# Swaps in a minibinder against an Ornithinibacillus effector binding domain

The target is an effector binding domain-containing protein from Ornithinibacillus.

Target sequence: MFHKNNQQFNVLGKKYTGKFEEYPIIIPKAIEDFRESYRGDDSFTRVIVYEPKKSPEHTVGYFYLGALVEGEPGEVPEKMNLFQYEGEFASISVPLDLTKMGEYYDKLINWIVKEGDQVDPNYHLIEVYRPTNTGQEQLEIYMRINTVKE

Starting binder: NEFLEASKEYIKELAQKYKAASSEEEKRRILERFALTIAYAYIPAYLYGGDYSPADLKKIREELLDTFEEYGGDKDKAVEALEEAINR

Structure prediction before any mutation:
Amino acid sequence: MFHKNNQQFNVLGKKYTGKFEEYPIIIPKAIEDFRESYRGDDSFTRVIVYEPKKSPEHTVGYFYLGALVEGEPGEVPEKMNLFQYEGEFASISVPLDLTKMGEYYDKLINWIVKEGDQVDPNYHLIEVYRPTNTGQEQLEIYMRINTVKE
Amino acid sequence: NEFLEASKEYIKELAQKYKAASSEEEKRRILERFALTIAYAYIPAYLYGGDYSPADLKKIREELLDTFEEYGGDKDKAVEALEEAINR
């Protein structure tokens, strides 16, 4: 359920912008927009990357949405970018239930603190949506950490 | 509440398109959009420090279901679509 390890993510995707309060409207549209542009496997692993909130006054921002790819692709479509993330991450892996997302984030943060680590407050939050044979997606949430070695 | 008001306007648009839709495939896509909009409400509530409690999110969900029905959507099918989005 919980993991801590070094990871590298290669995300072939697009940048989307808007008010954080409007993301529930924007993200479903972004998923469809990306699917219309993406020429890879229809059962691709979807990734959403959120910027961290910087202050109470930070209300407009961006997110990246794309496909998780292995290694560097030989050709990047004109309207897309390759976004790369690496480091030591703590993660939770669960069957997707969007009604429990707040619970998943709380559990992951509590686990990180219990392990004696610290969430990097300036790093992106990464959500990975893996298709399965049953049609239910597996959700992974990643937070970059700073390990406290004392 | 800016999130609730923006969402209600969007849900009104979805319901009007649902009522006008001529195919079952188009109706299913509209129901999926509705379900995902509700499902992603955690983002302003939890990720970006909104003033939303779990009870607030439940109330917002019910208001958006009522809005969908008010403007011509099928509330029972919208609830089914939300359950399916949870289990995908």

All structures and changes in binding described here are computed predictions, and none has been measured.

1. The binder bearing I86T is predicted to hold the target about as well as the starting design, so the swap is not kept. In the binder's fourth helix, I86 lies against D97 and T99 of a target loop. The smaller, more polar threonine reaches only T99, which suggests that the D97 contact is worth little here.

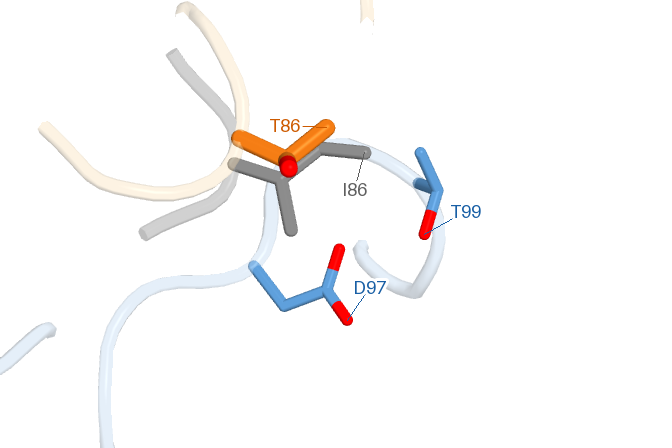
I86T beside target D97 and T99, with the old side chain in gray, the new one in orange and target residues in blue. Only one of the repeated predictions is pictured each time, with dashes for its possible hydrogen bonds; some don't hold up in repeat predictions, and the text doesn't count them.

2. Following A39I/Y42H, the modelled complex is far less stable, and we drop the pair. Both positions are in the binder's second helix, where A39 touches target L98, and Y42 rests on target M101 and hydrogen-bonds to E127. The candidate has no reliable docked structure to inspect. A β-branched isoleucine could crowd the helix, or histidine could be a poor substitute for the longer tyrosine, but we cannot separate the two.

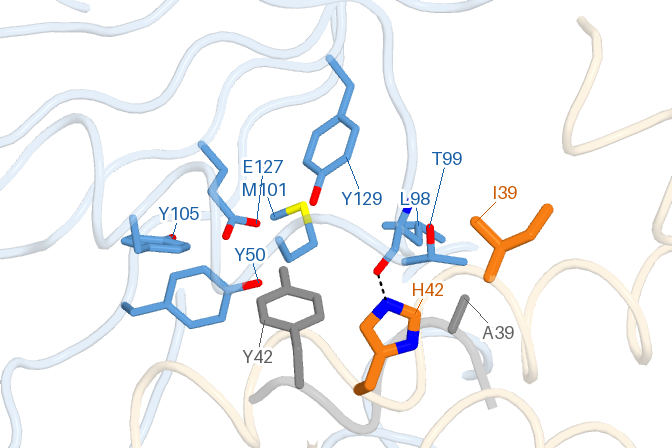
A39I/Y42H with target residues including L98, M101 and E127.

3. The E2N/R88E change seems to do next to nothing for predicted binding and is not kept. In the first helix, asparagine replaces an acid that sits near target E21, and it settles against that residue. At the binder's C-terminus, R88 has a backbone hydrogen bond with target E137, whereas E88 finds no lasting partner. Relief of charge repulsion may offset the lost bond, or neither may matter much.

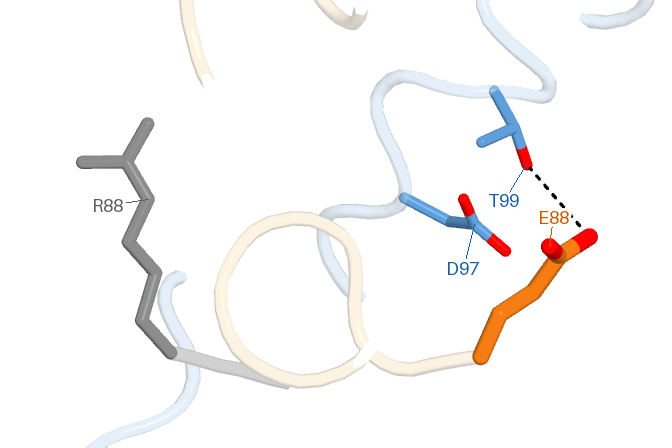
R88E near target D97 and T99, with the old binder superposed on the new pose.

4. Here S7L/P44I raises predicted binding, and this becomes the best design so far. In the first helix, S7 only grazes target I25, while leucine sits against P24. In the second, P44 touches target E21 and P24, while isoleucine covers Y23 and P24. Both swaps bring nonpolar bulk to the same target helix, and removing proline restores a backbone NH, which may steady the binder's own helix. The neighbors adjust too: binder Y40 gains target I48 and a hydrogen bond to Y129, as binder Y42 lets go of M101 and E127.

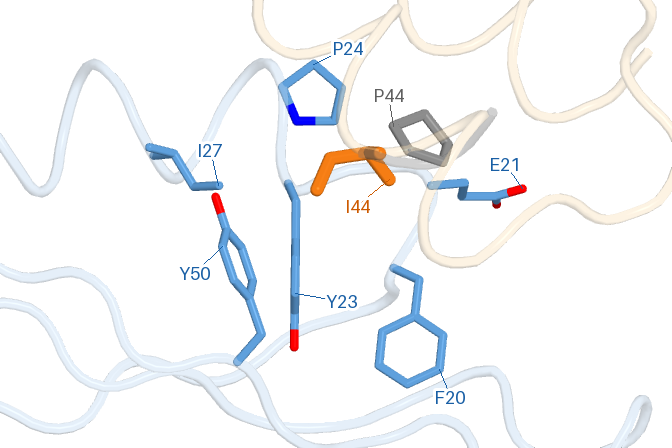
P44I among target F20, E21, Y23, P24, I27 and Y50.

5. With L7M/Y46N, predicted binding deteriorates relative to the best design so far, and the pair is dropped. Methionine keeps leucine's contact with target P24, so the more visible change is in the second helix. There, binder Y46 lies across target G102, Y105 and D106 and hydrogen-bonds to D106, while asparagine reaches only G102. Losing the ring and its hydroxyl is the likelier cause, though the methionine may contribute.

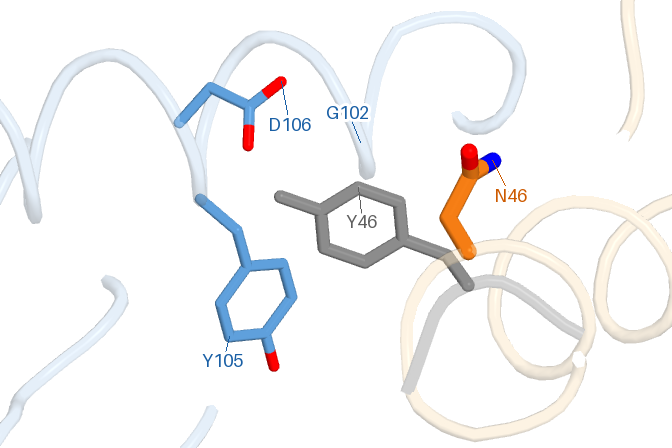
Y46N beside target G102, Y105 and D106.

6. In terms of predicted binding, A41V/A85E is neither a gain nor a loss, and we leave it behind. Valine in the second helix touches target P24 just as alanine does, and glutamate in the fourth only brushes target L96 and L98, where alanine has no steady contact. Binder I86 gains a backbone hydrogen bond with L98, but binder L7 comes off P24, so small shifts may cancel.

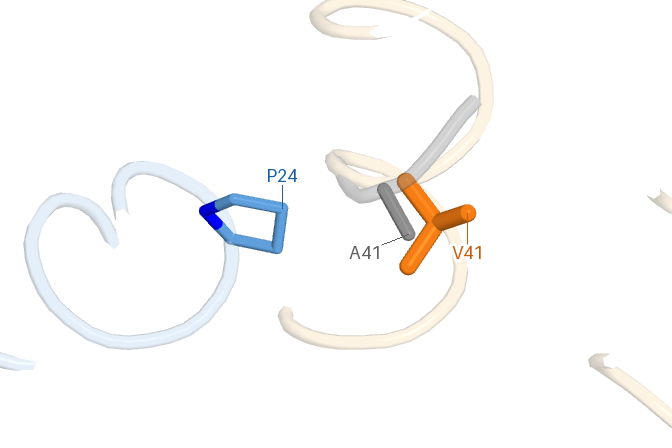
A41V next to target P24.

7. The binder bearing F3K/T37F is expected to bind more weakly than the best design so far and is set aside. In the first helix, F3 covers target E21 and P24, and lysine trades that for a salt bridge to E21. In the second, phenylalanine extends threonine's P24 contact to I25. Meanwhile binder L7 loses P24 and binder Y10 loses target K29. An exposed ion pair may not repay the lost aromatic packing, or the new ring may push the first helix aside.

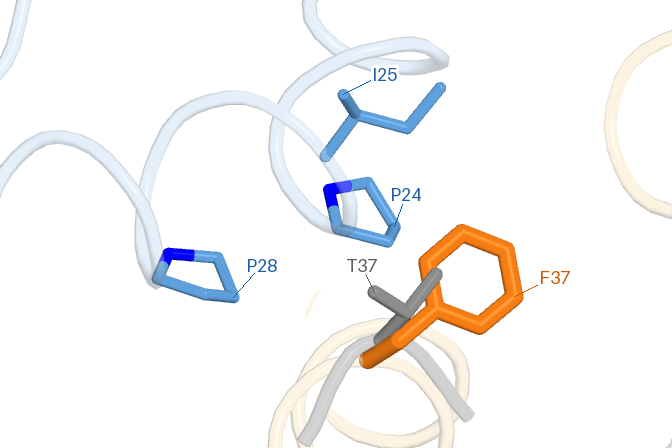
T37F against target P24, I25 and P28.

8. Following F3Y/Y40R/I44F, the complex is predicted to be much less stable, and none of the swaps is kept. All three original binder residues touch target P24. Y40 also contacts I27, P28 and I48 and hydrogen-bonds to Y129, while I44 meets Y23. The candidate's placement is too uncertain to read contacts from. Putting a charge into this largely nonpolar patch and a larger ring beside it could well spoil the fit, but no single swap can be blamed.

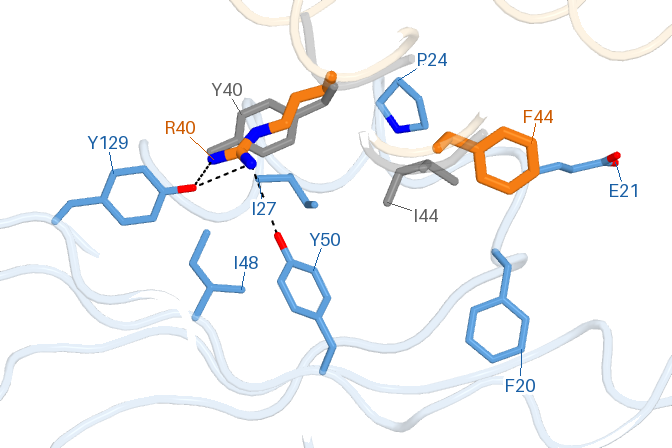
Y40R/I44F with target residues including P24, I27, I48 and Y129.

9. The L7A change seems to hurt predicted binding, so leucine stays. Alanine touches target I25 but no longer reaches P24. The effect spreads to the binder's second helix, where T37 loses P24 and Y40 loses P28, and a new salt bridge from binder E2 to target K19 does not make up for it. As a lone swap, this shows that leucine is favored over alanine, probably because its bulk helps seat both helices.

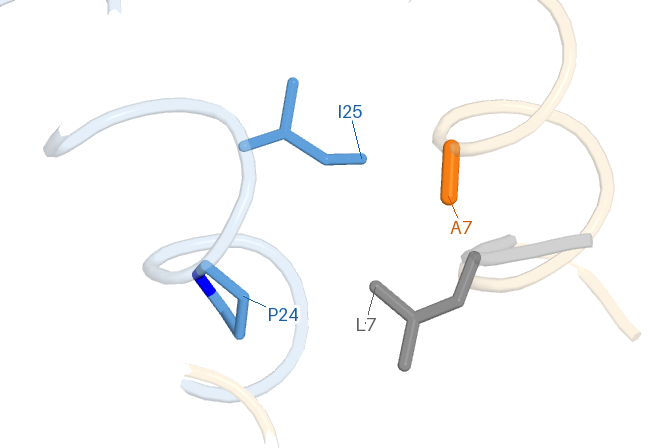
L7A beside target P24 and I25.

10. Here E2Y/L47V/Y48M sharply lowers predicted binding and is discarded. Binder E2 merely lies near target E21, but the other two positions anchor the end of the second helix. L47 sits against target Y50 and Y105, and Y48 fits among F20, Y23, Y50 and K53, with hydrogen bonds to the E51 backbone and, through its own backbone, to K53. No trustworthy pose emerges for the candidate. Shortening the leucine and removing the tyrosine ring plausibly leaves this aromatic site underfilled, although the swap at position 2 cannot be cleared.

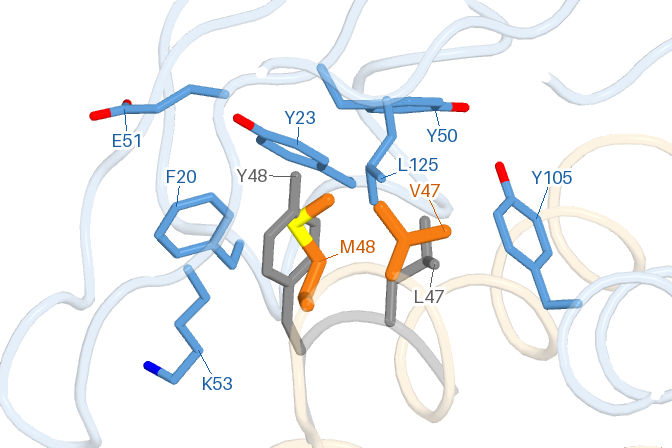
L47V/Y48M with target residues including F20, Y23, Y50, K53 and Y105.

11. With A39L/P54E, predicted binding improves, and the candidate takes over as the best design so far. Binder L39 faces target L98 as alanine does, but offers more hydrophobic surface. Unlike the isoleucine of candidate 2, it is unbranched at the β carbon and suits a helix. Position 54, in the third helix, has no steady target contact either way, so any effect there is presumably indirect. Binder I86 also gains a backbone hydrogen bond with L98, and binder N87 meets target Q136. L39 is the more obvious explanation, but it is not tested alone.

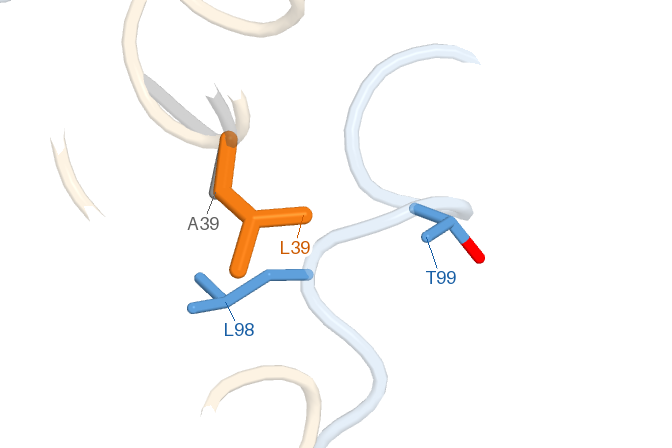
A39L beside target L98 and T99.

12. For predicted binding, Y46F/A55S/N87E is a step backward from the best design so far, and we do not keep it. Phenylalanine preserves the packing on target G102, Y105 and D106 but has no hydroxyl to donate to D106. Position 55 stays clear of the target. In the binder's tail, E87 only skims target Q136, where asparagine sits firmly, and I86 loses both D97 and its backbone bond with L98. Together with candidate 5, this hints that the Y46 hydroxyl matters, though the loosened tail could also account for the drop.

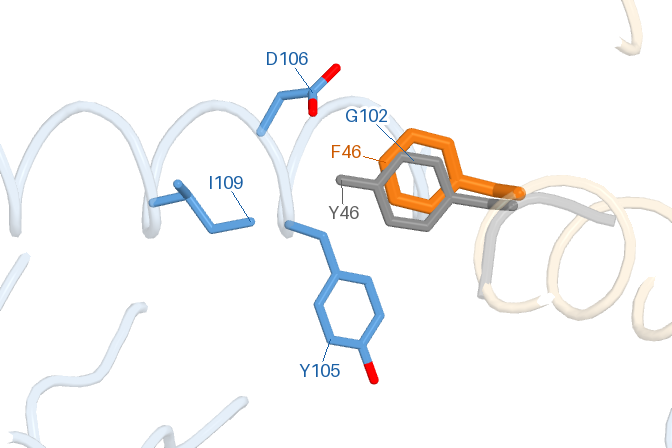
Y46F against target G102, Y105, D106 and I109.

13. The binder bearing Y40K/I44V is predicted to hold the target far less well than the best design so far, so it is dropped. Lysine retains target P24 and I27 and makes a hydrogen bond to Y129, but gives up tyrosine's contacts with I31 and I48. Valine still touches target Y23 and P24, with one carbon less than isoleucine. As in candidate 8, a basic residue may be costly in a site that suits a broad ring, but again position 44 changes with it.

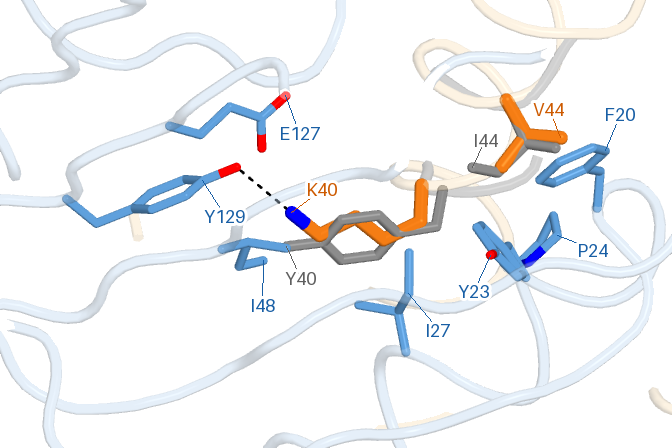
Y40K/I44V with target residues including Y23, P24, I27, I48 and Y129.

14. Following L57K, the modelled complex is more stable, giving a new best design so far. Leucine in the binder's third helix has no lasting contact with the target. Lysine's long, charged side chain forms a salt bridge with target E103 and a hydrogen bond to the T99 backbone. Binder Y52, in the preceding loop, also engages that backbone and settles on G102. The gain belongs to this one swap and probably comes from pairing an amine with oxygen atoms at the interface's edge. Binder Y48 loses its backbone bond to target K53, so that bond appears dispensable.

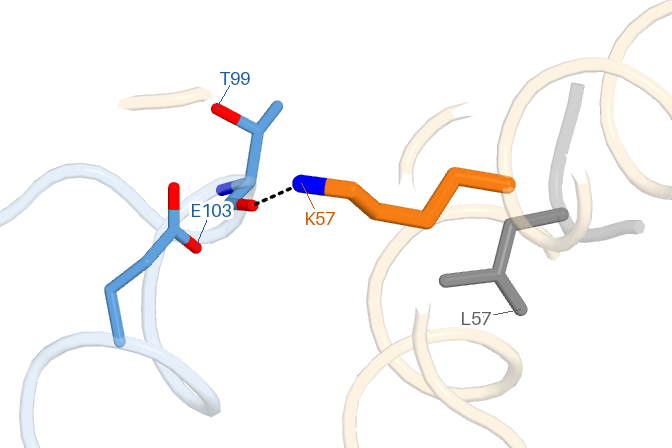
L57K with target T99 and E103.

15. The A6I/G49I/K59R change seems to help predicted binding, and all three swaps join the best design so far. In the first helix, A6 only grazes target I25, whereas isoleucine lies against E21, presumably along its aliphatic stem. I49, at the end of the second helix, just reaches E21, which glycine does not, and position 59 stays out of contact. Binder E2 also closes on E21, and binder Y48 regains its bond to target K53. I6 makes the clearest new contact, but replacing glycine could also stiffen the binder.

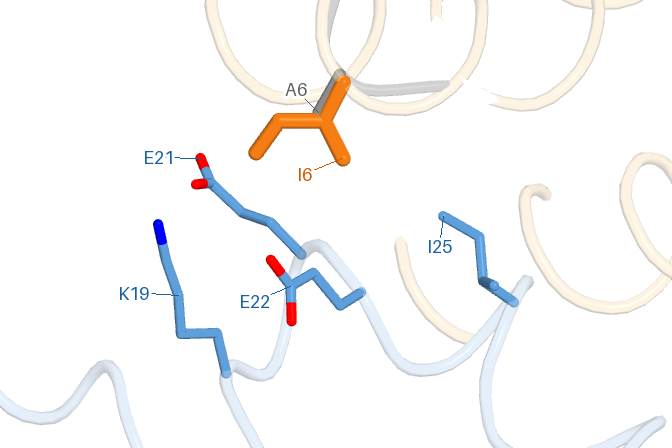
A6I among target K19, E21, E22 and I25.

16. Here Y10I/Y52F keeps predicted binding roughly steady and is not adopted. In the first helix, isoleucine keeps tyrosine's contact with target I25 but loses K29. In the loop, F52 loses both the packing on target G102 and the hydrogen bond to its backbone. Binder T37 picks up a hydrogen bond to the target P24 backbone, which may compensate, or these two tyrosines may simply contribute little.

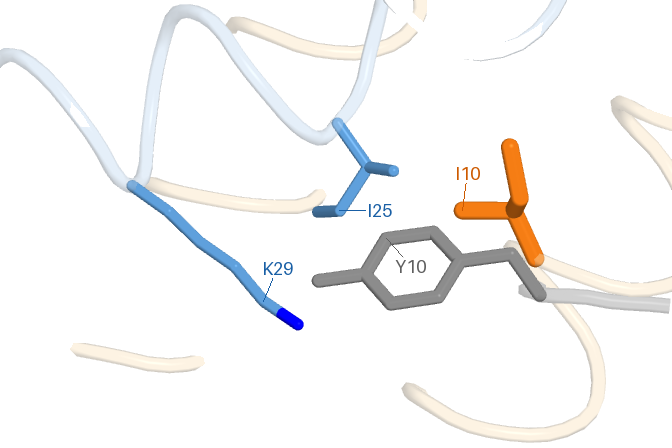
Y10I beside target I25 and K29.

17. With L36Y/I44Q, predicted binding deteriorates steeply, and the pair is rejected. In the second helix, tyrosine keeps leucine's contact with target P28 and adds L98, while glutamine still touches Y23 and P24. Binder E2, Y48 and I86 lose peripheral contacts, but these hardly explain so large a fall. Glutamine may be burying a polar amide without a partner, or the tyrosine may be too bulky.

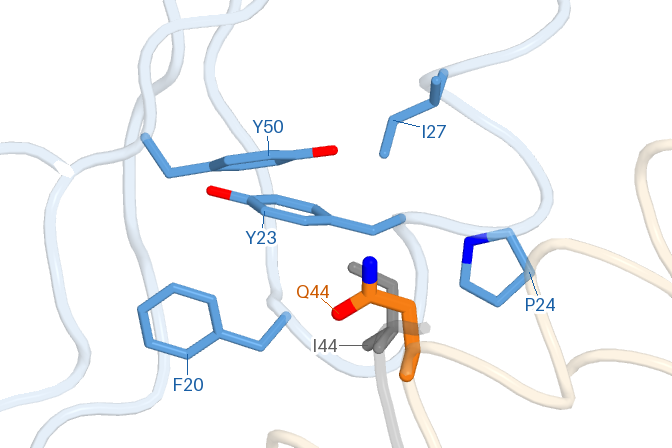
I44Q among target F20, Y23, P24, I27 and Y50.

The best design overall is candidate 15, which carries A6I/S7L/A39L/P44I/G49I/P54E/L57K/K59R. It is predicted to bind far better than the starting design, and its interface is modelled with confidence.

Final binder: NEFLEILKEYIKELAQKYKAASSEEEKRRILERFALTILYAYIIAYLYIGDYSEADKKRIREELLDTFEEYGGDKDKAVEALEEAINR

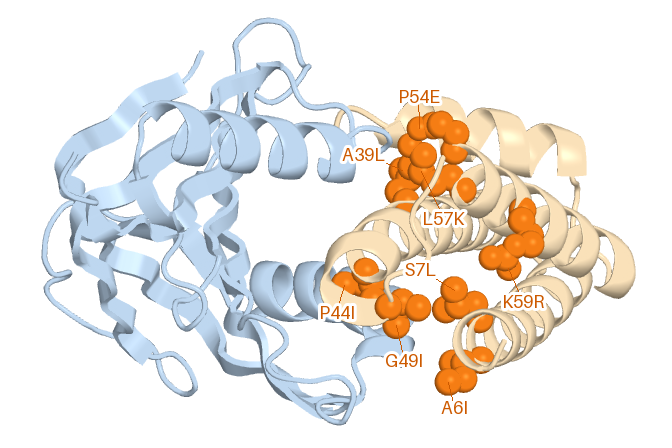
The final complex, with the target in pale blue, the binder in pale orange and the side chains that differ from the start as orange spheres.

The predictions favor a binder that covers the target helix around Y23, P24 and I27 with close-fitting nonpolar side chains. Binder Y40 and I44 sit at the center, with F3, I6 and L7 alongside, and L36 and L39 extend the cover to target P28 and L98. At the end of the second helix, binder L47 and Y48 fill the site lined by target F20, Y23, Y50 and Y105. Of all these, only L7 is tested alone, so the case for the others rests on combined swaps and their contacts.

Polar groups are favored at the margins, where they have partners: a tyrosine at binder position 46 for target D106, and a lysine at 57 near target T99 and E103. In the final model that lysine keeps its backbone hydrogen bond but not the salt bridge. Binder positions 2, 10, 41, 52, 85, 86 and 88 appear tolerant of at least some substitutions.

The predictions argue against shrinking binder L7 to alanine, removing the hydroxyl of Y46, or trimming L47 and Y48 together. They also argue against a charge at position 40 or a departure from isoleucine at 44, since every candidate with such a swap is predicted to bind far worse, although each carries another change as well.